Nanobody mutations against a bacterial ammonia monooxygenase

Target, a bacterial ammonia monooxygenase: MARAKKAKDGYGRAYVRVDCPGCDGPHMLPVHGESRPNWAFNGYYERPTLSPSILVTYNGKDADTPEGCPSVCHSFVTDGRIQFLDDCTHALRGQTVDLPEIEEHSDEA

Starting nanobody, numbered sequentially along the chain: DVQLQESGGGLVQAGGSLRLSCAASGSDIRRYMVGWWRQAPGKEREFVARIGLRGSIFLADSVKGRFTISIDSAENTLALQMNRLKPEDTAVYYCFALGDSLYWGQGTQVTVSS

In silico complex, binder last:
Amino acid sequence: MARAKKAKDGYGRAYVRVDCPGCDGPHMLPVHGESRPNWAFNGYYERPTLSPSILVTYNGKDADTPEGCPSVCHSFVTDGRIQFLDDCTHALRGQTVDLPEIEEHSDEA
Amino acid sequence: DVQLQESGGGLVQAGGSLRLSCAASGSDIRRYMVGWWRQAPGKEREFVARIGLRGSIFLADSVKGRFTISIDSAENTLALQMNRLKPEDTAVYYCFALGDSLYWGQGTQVTVSS
């Protein structure tokens, strides 16, 4: 049961994707060491650990939540679980839960 | 890969309504986190609404109670129903889809006159 997968952007840069249950959407984490930011990944797609913490902010610059107040998803991913810090602005703040499984596209045949 | 094409923009008087559509082709839209951003001239890009991978709906506070986001699975389209429009809603509206990559539409202009 994979909880992370490889992904690439349109320039071929390598990412690890995890699906965040707090944001209900993907977090795409660069792992190659080319440009910043960059994460260390333990190589275990079933039980991923990514370092350092993941901070996604939404403040009207790059944000998914536009009202000019910061919206925050701040987490650690360890051993296939995601621990949300208390500064998250979503419903899972302060909780640690399993990362969702990542499913393949159903029409891959 | 998914290709996105917006439609439904236009000129409307304040208090009016518009419905934007974003047609997806090349992939099933339900496999993505999908939504809308907007950008007015001279302003930063602003999040409007999204539907998450498991169907959770997130709306910007500035549009809650006025805008509704939905997916029409049969048409493979994302819709934004915009009611009680204000001049502040004037912007180019872009749909997006995020999966293994981020995909954008080309944008559709919404202009709200007072």

Structures and binding here were computer predictions, and nothing was measured experimentally.

Step 1 put alanine in place of the nanobody's Arg31 and tyrosine in place of Leu98. Computed binding went down. Arg31, in CDR1, had hydrogen-bonded to target His105 and formed a salt bridge with Asp107, neither of which an alanine side chain can do. Leu98, in CDR3, had rested on target Pro26. The variant could not be placed reliably, and the starting design remained the parent.

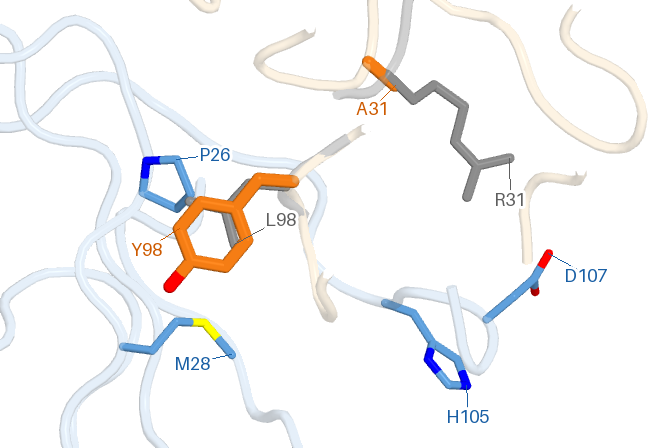
Tyr98 and Ala31 near target Pro26, Met28, His105 and Asp107, with old side chains gray, new ones orange and target residues blue. In every panel, a dashed line is a polar contact in that particular model; only those that persist from model to model count as bonds in the text.

Step 2 brought proline in place of Gly55, lysine in place of Leu98 and glutamate in place of Gly99. Computed binding fell sharply, leaving no dependable pose. The backbone of Gly55, in CDR2, had hydrogen-bonded to target Asp24, and proline lacks the amide hydrogen to donate. Gly99 had only grazed target Arg17, Pro26 and Met28.

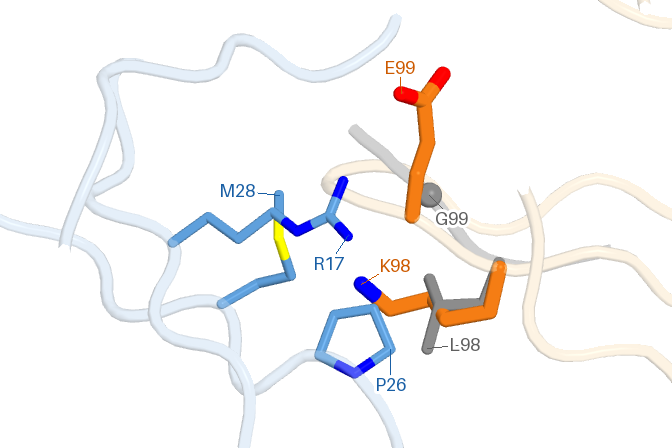
Lys98 and Glu99, laid onto the parent's pose, by target Arg17, Pro26 and Met28.

With histidine in place of Arg50, lysine in place of Gly55 and serine in place of Gly99, step 3 sent computed binding down. Arg50, in CDR2, had reached the backbone of target Cys23 with a hydrogen bond. The shorter histidine may have fallen short, though the pose was too uncertain to tell.

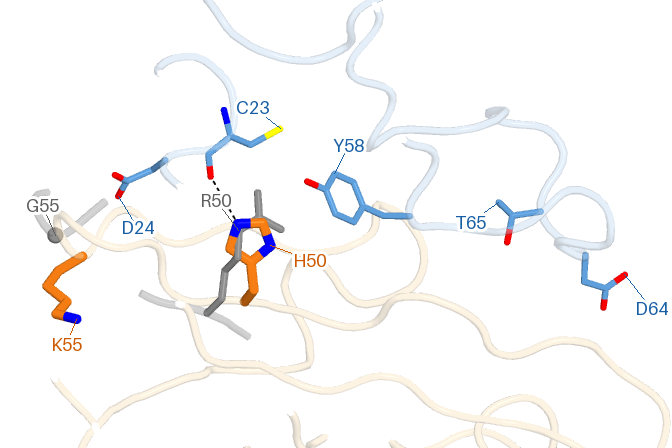
His50 and Lys55 near target Cys23 and Asp24.

Step 4 combined serine in place of Leu53, lysine in place of Gly55 and leucine in place of Phe58, and computed binding dropped steeply. Leu53 had covered target Asp19, Asp24, Gly25 and Pro26, while Phe58 had lain against Cys23 and Asp24. No reliable pose emerged, but the smaller side chains at 53 and 58 plausibly gave up nonpolar contact.

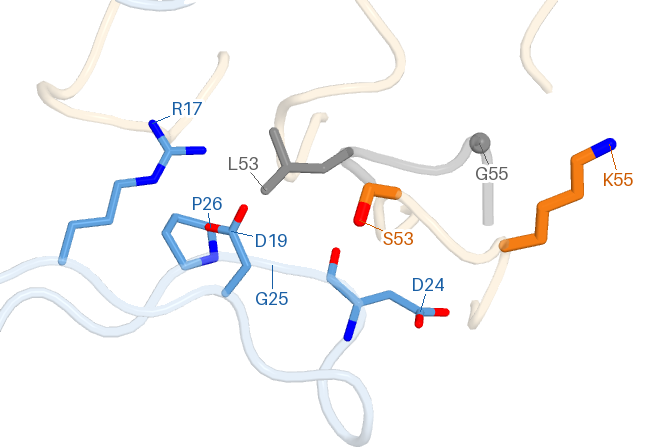
Ser53 and Lys55 by target Asp19, Asp24, Gly25 and Pro26.

In step 5 came glutamate in place of Ser56, tryptophan in place of Phe58 and glutamine in place of Gly99. Computed binding went far down, and the placement became unclear. Ser56 had hydrogen-bonded to target Asp24 through both backbone and side chain. Glutamate would bring a like charge to that carboxylate, one possible cause.

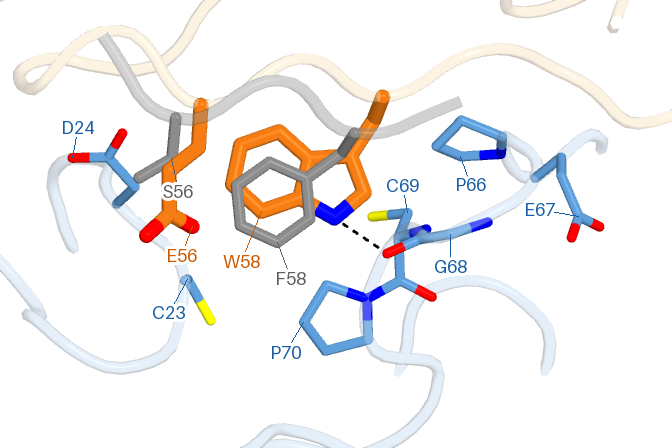
Trp58 and Glu56 near target Cys23, Asp24 and the Pro66 to Pro70 loop.

Step 6 used aspartate in place of Arg31 and phenylalanine in place of Leu98. Computed binding declined. The pose shifted: Asp31 hydrogen-bonded to target His105 and Arg17 but had no salt bridge to Asp107, and Phe98 touched Met28 as well as Pro26. Elsewhere, the nanobody's Arg50 and Phe58 left target Cys23, and Asp100 no longer lay against target Lys5. Those losses may have outweighed the gains.

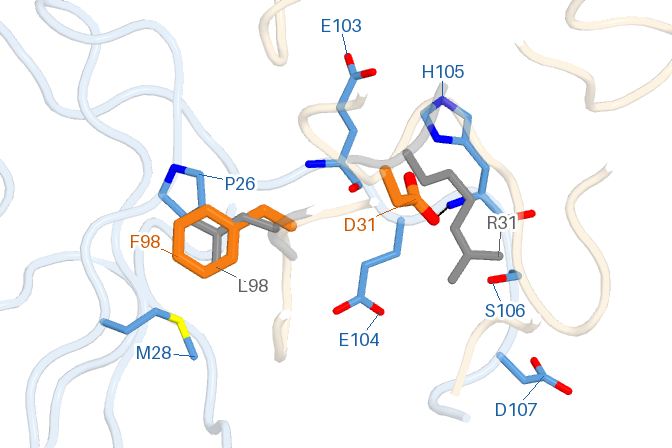
Asp31 and Phe98 with target Pro26, Met28, His105 and Asp107.

Histidine in place of Arg31 and tryptophan in place of Asp100 made up step 7. The fall in computed binding was large, with no settled pose. Asp100, in CDR3, had formed salt bridges with target Lys5 and Arg17. An uncharged indole cannot replace them, although the two mutations were not separated here.

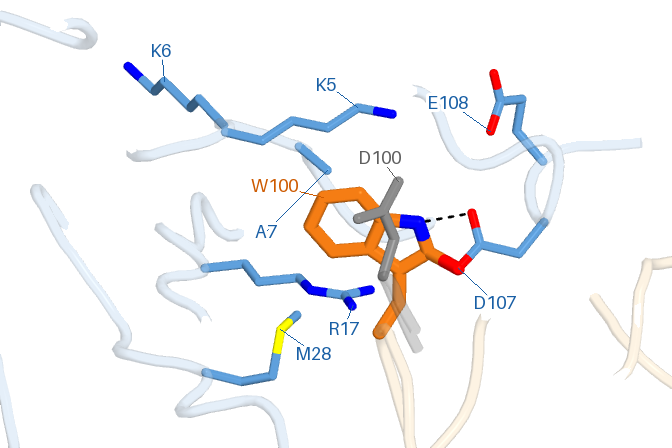
Trp100 near target Lys5, Ala7 and Arg17.

Step 8 placed tyrosine in place of Ser56 and tryptophan in place of Gly99. Computed binding went down heavily. The complex was too uncertain to read, but large rings may have crowded both the hydrogen bonds to target Asp24 and the space beside Arg17 and Pro26.

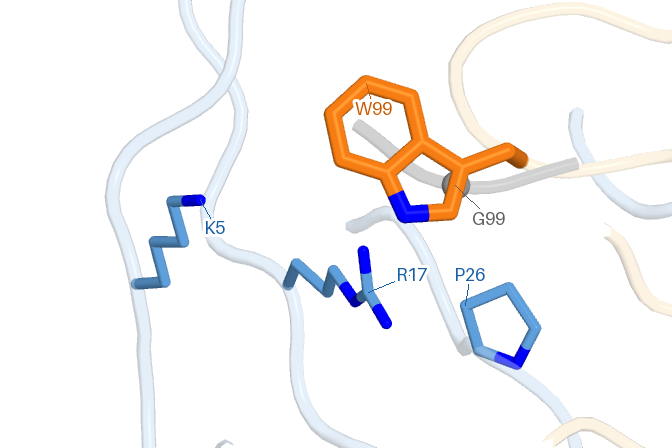
Trp99 beside target Lys5, Arg17 and Pro26.

Step 9 revisited those positions, with asparagine in place of Ser56 and leucine in place of Gly99. Again computed binding fell a long way, without a trustworthy pose. Asparagine can donate hydrogen bonds, so either its geometry did not suit target Asp24 or position 99 had little room for leucine.

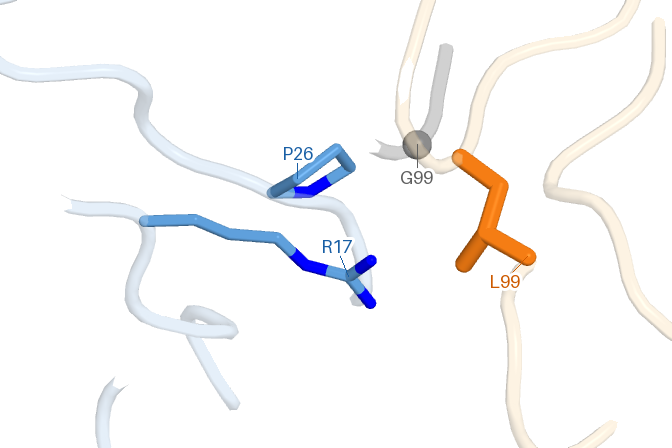
Leu99 beside target Arg17 and Pro26.

For step 10, the mutations were proline in place of Gly52, valine in place of Gly55 and isoleucine in place of Leu98. Computed binding plunged, and no clear pose remained. Gly52 had only brushed target Asp24, but glycine permits backbone angles that proline and valine resist. The CDR2 turn around Asp24 may have needed that freedom.

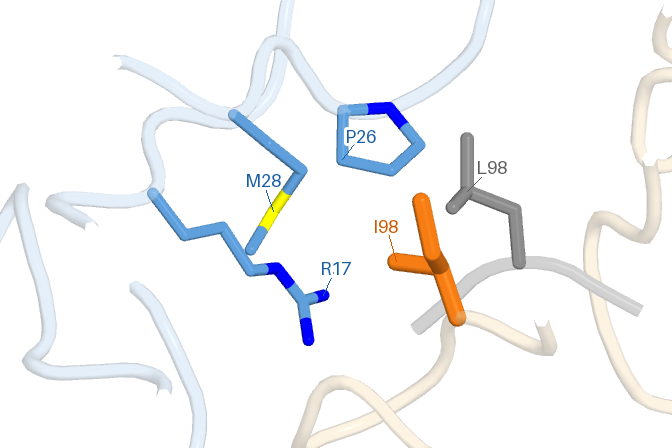
Ile98 near target Arg17, Pro26 and Met28.

Step 11, tryptophan in place of Met33 and lysine in place of Gly52, took computed binding far down. The flexible Met33, in CDR1, had fitted against target Gly25 and Pro26. Both replacements added bulk near this stretch, which suggested crowding, although the uncertain pose could not confirm it.

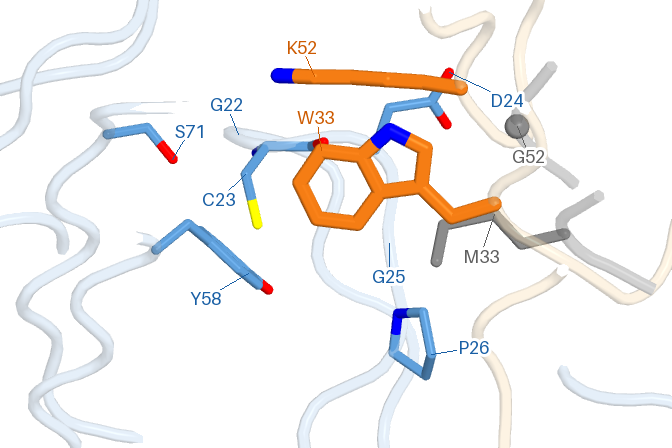
Trp33 and Lys52 near target Gly22 to Pro26.

Step 12 paired proline in place of Phe58 with leucine in place of Gly99. Computed binding dropped greatly, and the nanobody had no definite placement. Proline removed the ring that had covered target Cys23 and Asp24 and could have distorted the nanobody's strand. Leu99, shared with step 9, was also suspect.

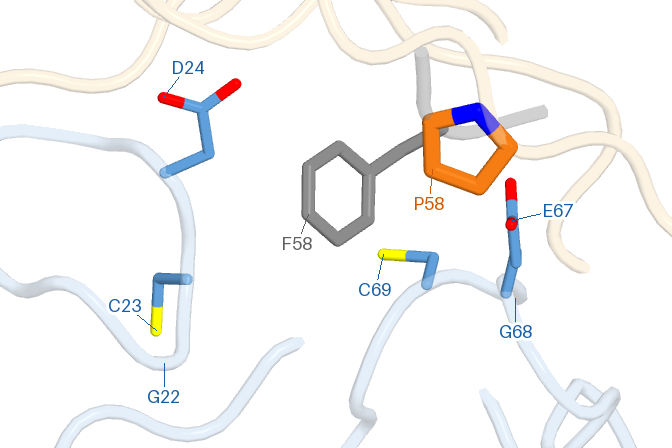
Pro58 near target Cys23, Asp24 and Glu67 to Cys69.

With tyrosine in place of Gly52 and tryptophan in place of Leu98, step 13 produced a steep fall in computed binding. The new contacts could not be determined. A ring at 52 may have obstructed CDR2's close approach to target Asp24, and tryptophan may have fitted poorly at Pro26.

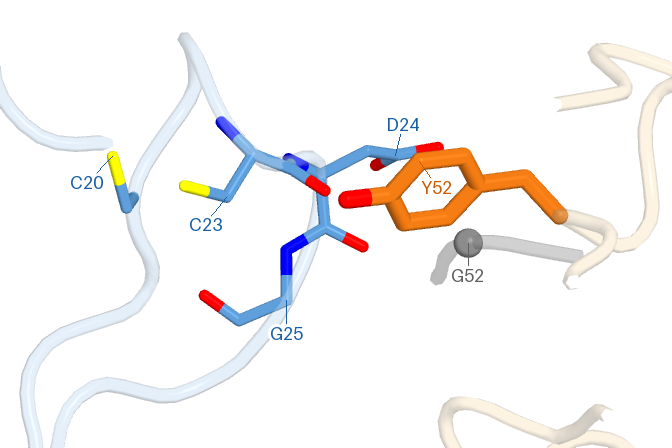
Tyr52, laid onto the parent's pose, by target Cys20, Cys23, Asp24 and Gly25.

Step 14 introduced serine in place of Asp28, threonine in place of Ile57 and phenylalanine in place of Leu98. Computed binding held about level, and the parent was kept. Positions 28 and 57 had no consistent target contact before or after. Phe98 added target Met28 to the Pro26 contact, but the nanobody's Arg50 and Phe58 lost target Cys23, and Ser101 lost its hydrogen bond to target Lys8. Gain and loss perhaps cancelled.

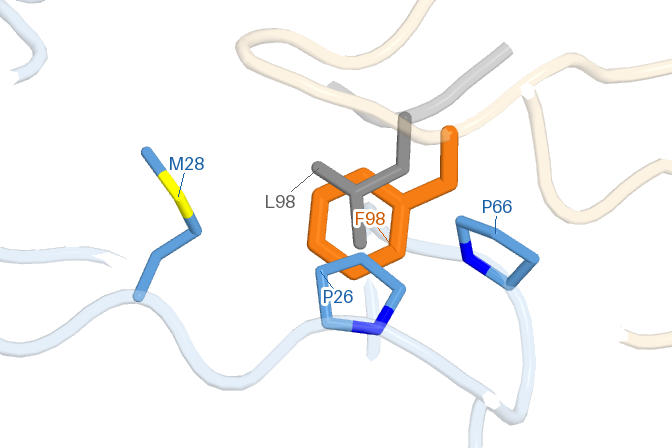
Phe98 with target Pro26, Met28 and Pro66.

In step 15, phenylalanine in place of Arg54 and glutamate in place of Gly99 lowered computed binding. Arg54, in CDR2, had formed a salt bridge with target Asp24 and a hydrogen bond to the backbone of Pro21. A phenyl ring offers neither, though the pose was unreliable and Glu99 may have contributed.

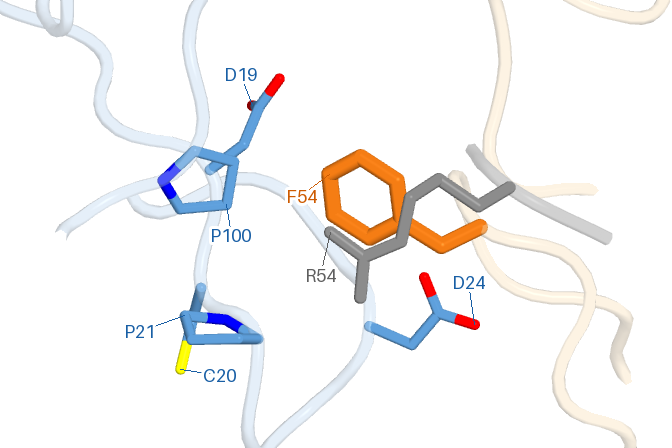
Phe54 near target Asp19, Pro21, Asp24 and Pro100.

Step 16 put tyrosine in place of Arg31, threonine in place of Ser56 and arginine in place of Ser101. Computed binding went up, and this variant became the parent. Thr56 kept a hydroxyl and preserved serine's hydrogen bonds to target Asp24. Tyr31 only skimmed target His105 and Asp107, while Arg101 gave up the hydrogen bond to the backbone of target Lys8 and merely brushed Lys8 and Gly10. These contacts did not explain the gain, but they showed that Arg31's salt bridge was dispensable.

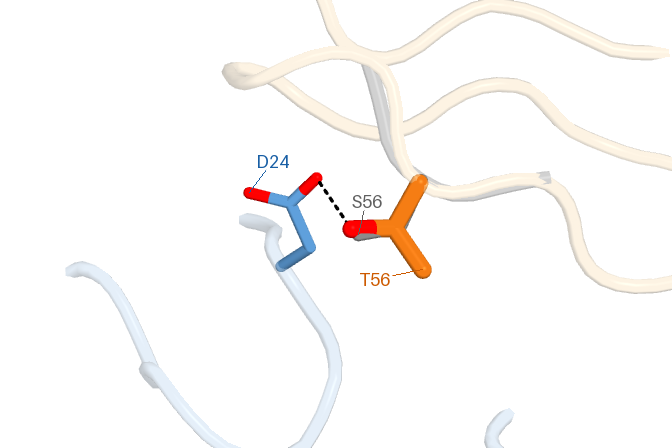
Thr56 beside target Asp24.

Step 17 gave the new parent aspartate in place of Arg50, glycine in place of Leu53 and tyrosine in place of Phe96. Computed binding went sharply down, with no credible pose. In this parent, Arg50 had hydrogen-bonded to the backbones of target Cys23, Glu67 and Gly68, and Phe96, in CDR3, had rested on target Pro66. Aspartate cannot donate those bonds and might be repelled by Glu67, while glycine removed the side chain covering target Asp19, Gly25 and Pro26.

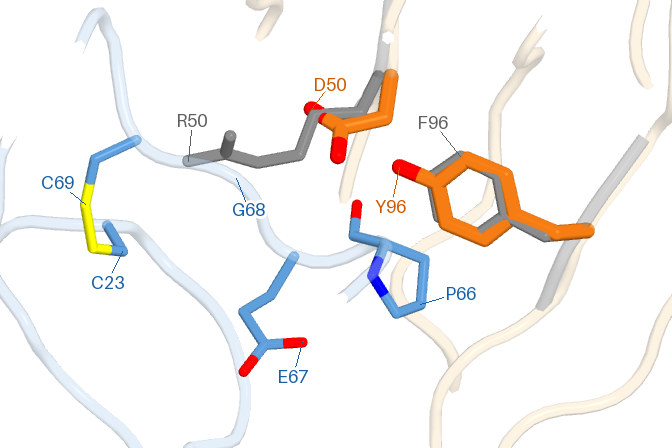
Asp50 and Tyr96, laid onto the parent's pose, near target Cys23 and Pro66 to Cys69.

Step 18 brought histidine in place of Tyr31 and arginine in place of Leu98. Computed binding rose greatly, and both mutations were carried forward. His31 settled against target His105. Arg98 kept the contact with target Pro26 and added a salt bridge to Glu67 and a hydrogen bond to the backbone of Asp64. The nanobody's framework residues Trp37 and Phe47 gained hydrogen bonds to target Gly60, while Met33 left target Gly25 and Pro26 and Gly99 lost a backbone hydrogen bond to target Arg17. Arginine's long, charged side chain probably helped secure the acidic loop, though neither mutation was tested alone.

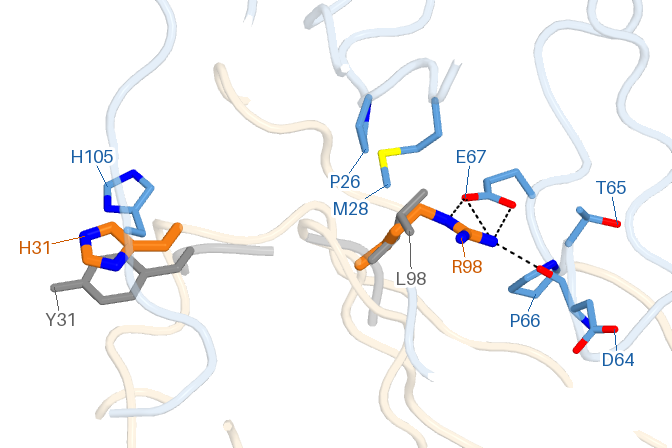
Arg98 and His31 with target Pro26, Asp64, Glu67 and His105.

Step 19 combined phenylalanine in place of Arg50, lysine in place of Thr56 and valine in place of Phe58. Computed binding went far down. Phe50 lost arginine's hydrogen bonds to the backbones of target Cys23 and Cys69, and Val58 lost the ring's contact with Cys23, Cys69 and Pro70. The pose shifted, drawing the nanobody's Trp37 away from target Gly60 and Pro66. Lys56 gained a salt bridge to target Asp62, evidently too little compensation.

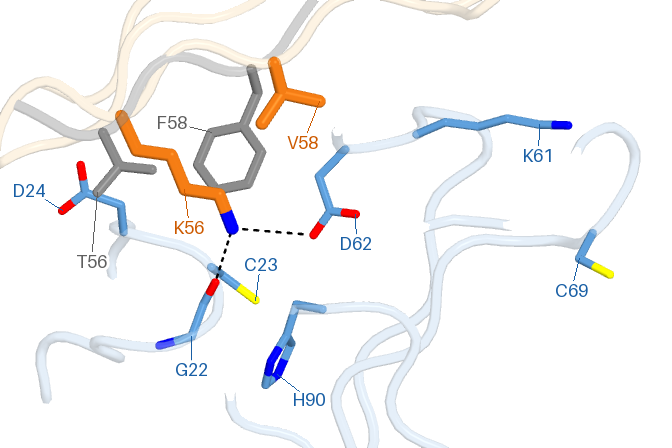
Lys56 and Val58 near target Cys23, Asp24, Lys61, Asp62 and Cys69.

The best design came from step 18 and differed from the start by His31, Thr56, Arg98 and Arg101. Its computed binding was far higher, and its interface was confidently predicted.

Final sequence: DVQLQESGGGLVQAGGSLRLSCAASGSDIRHYMVGWWRQAPGKEREFVARIGLRGTIFLADSVKGRFTISIDSAENTLALQMNRLKPEDTAVYYCFARGDRLYWGQGTQVTVSS

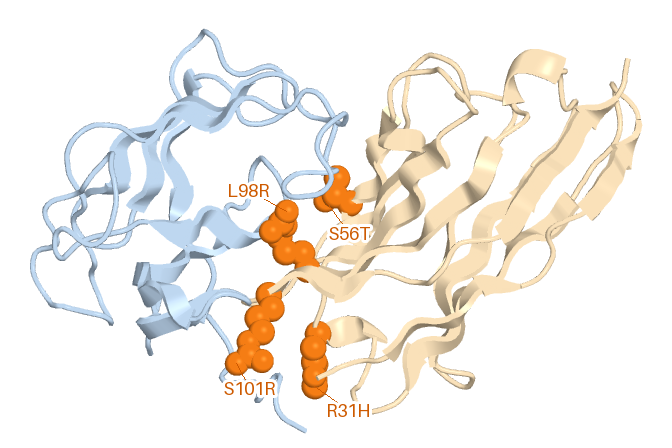
The final complex, with the target pale blue, the nanobody pale orange and side chains that differ from the start as orange spheres.

The predictions favored a CDR2 wrapped around target Asp24, with backbone hydrogen bonds from positions 53 to 56, a small hydroxyl side chain at 56 and leucine at 53. Arg50 and Phe58 linked target Cys23 and Cys69 through hydrogen bonding and aromatic contact. At the target's acidic Gly60 to Pro70 loop, the models favored arginine at 98 for Glu67, supported by the nanobody's aromatic Trp37, Phe47, Phe96 and Trp104 around target Pro66. They also favored keeping Asp100 opposite target Lys5 and Arg17, and accepted histidine at 31 against target His105.

The predictions argued against replacing the nanobody's glycines at 52, 55 and 99, putting larger side chains than threonine at 56, shrinking 53 or 58, and removing the charges at 50, 54 or 100. Because every step combined mutations, these preferences were inferred from patterns, and none was established for a single position.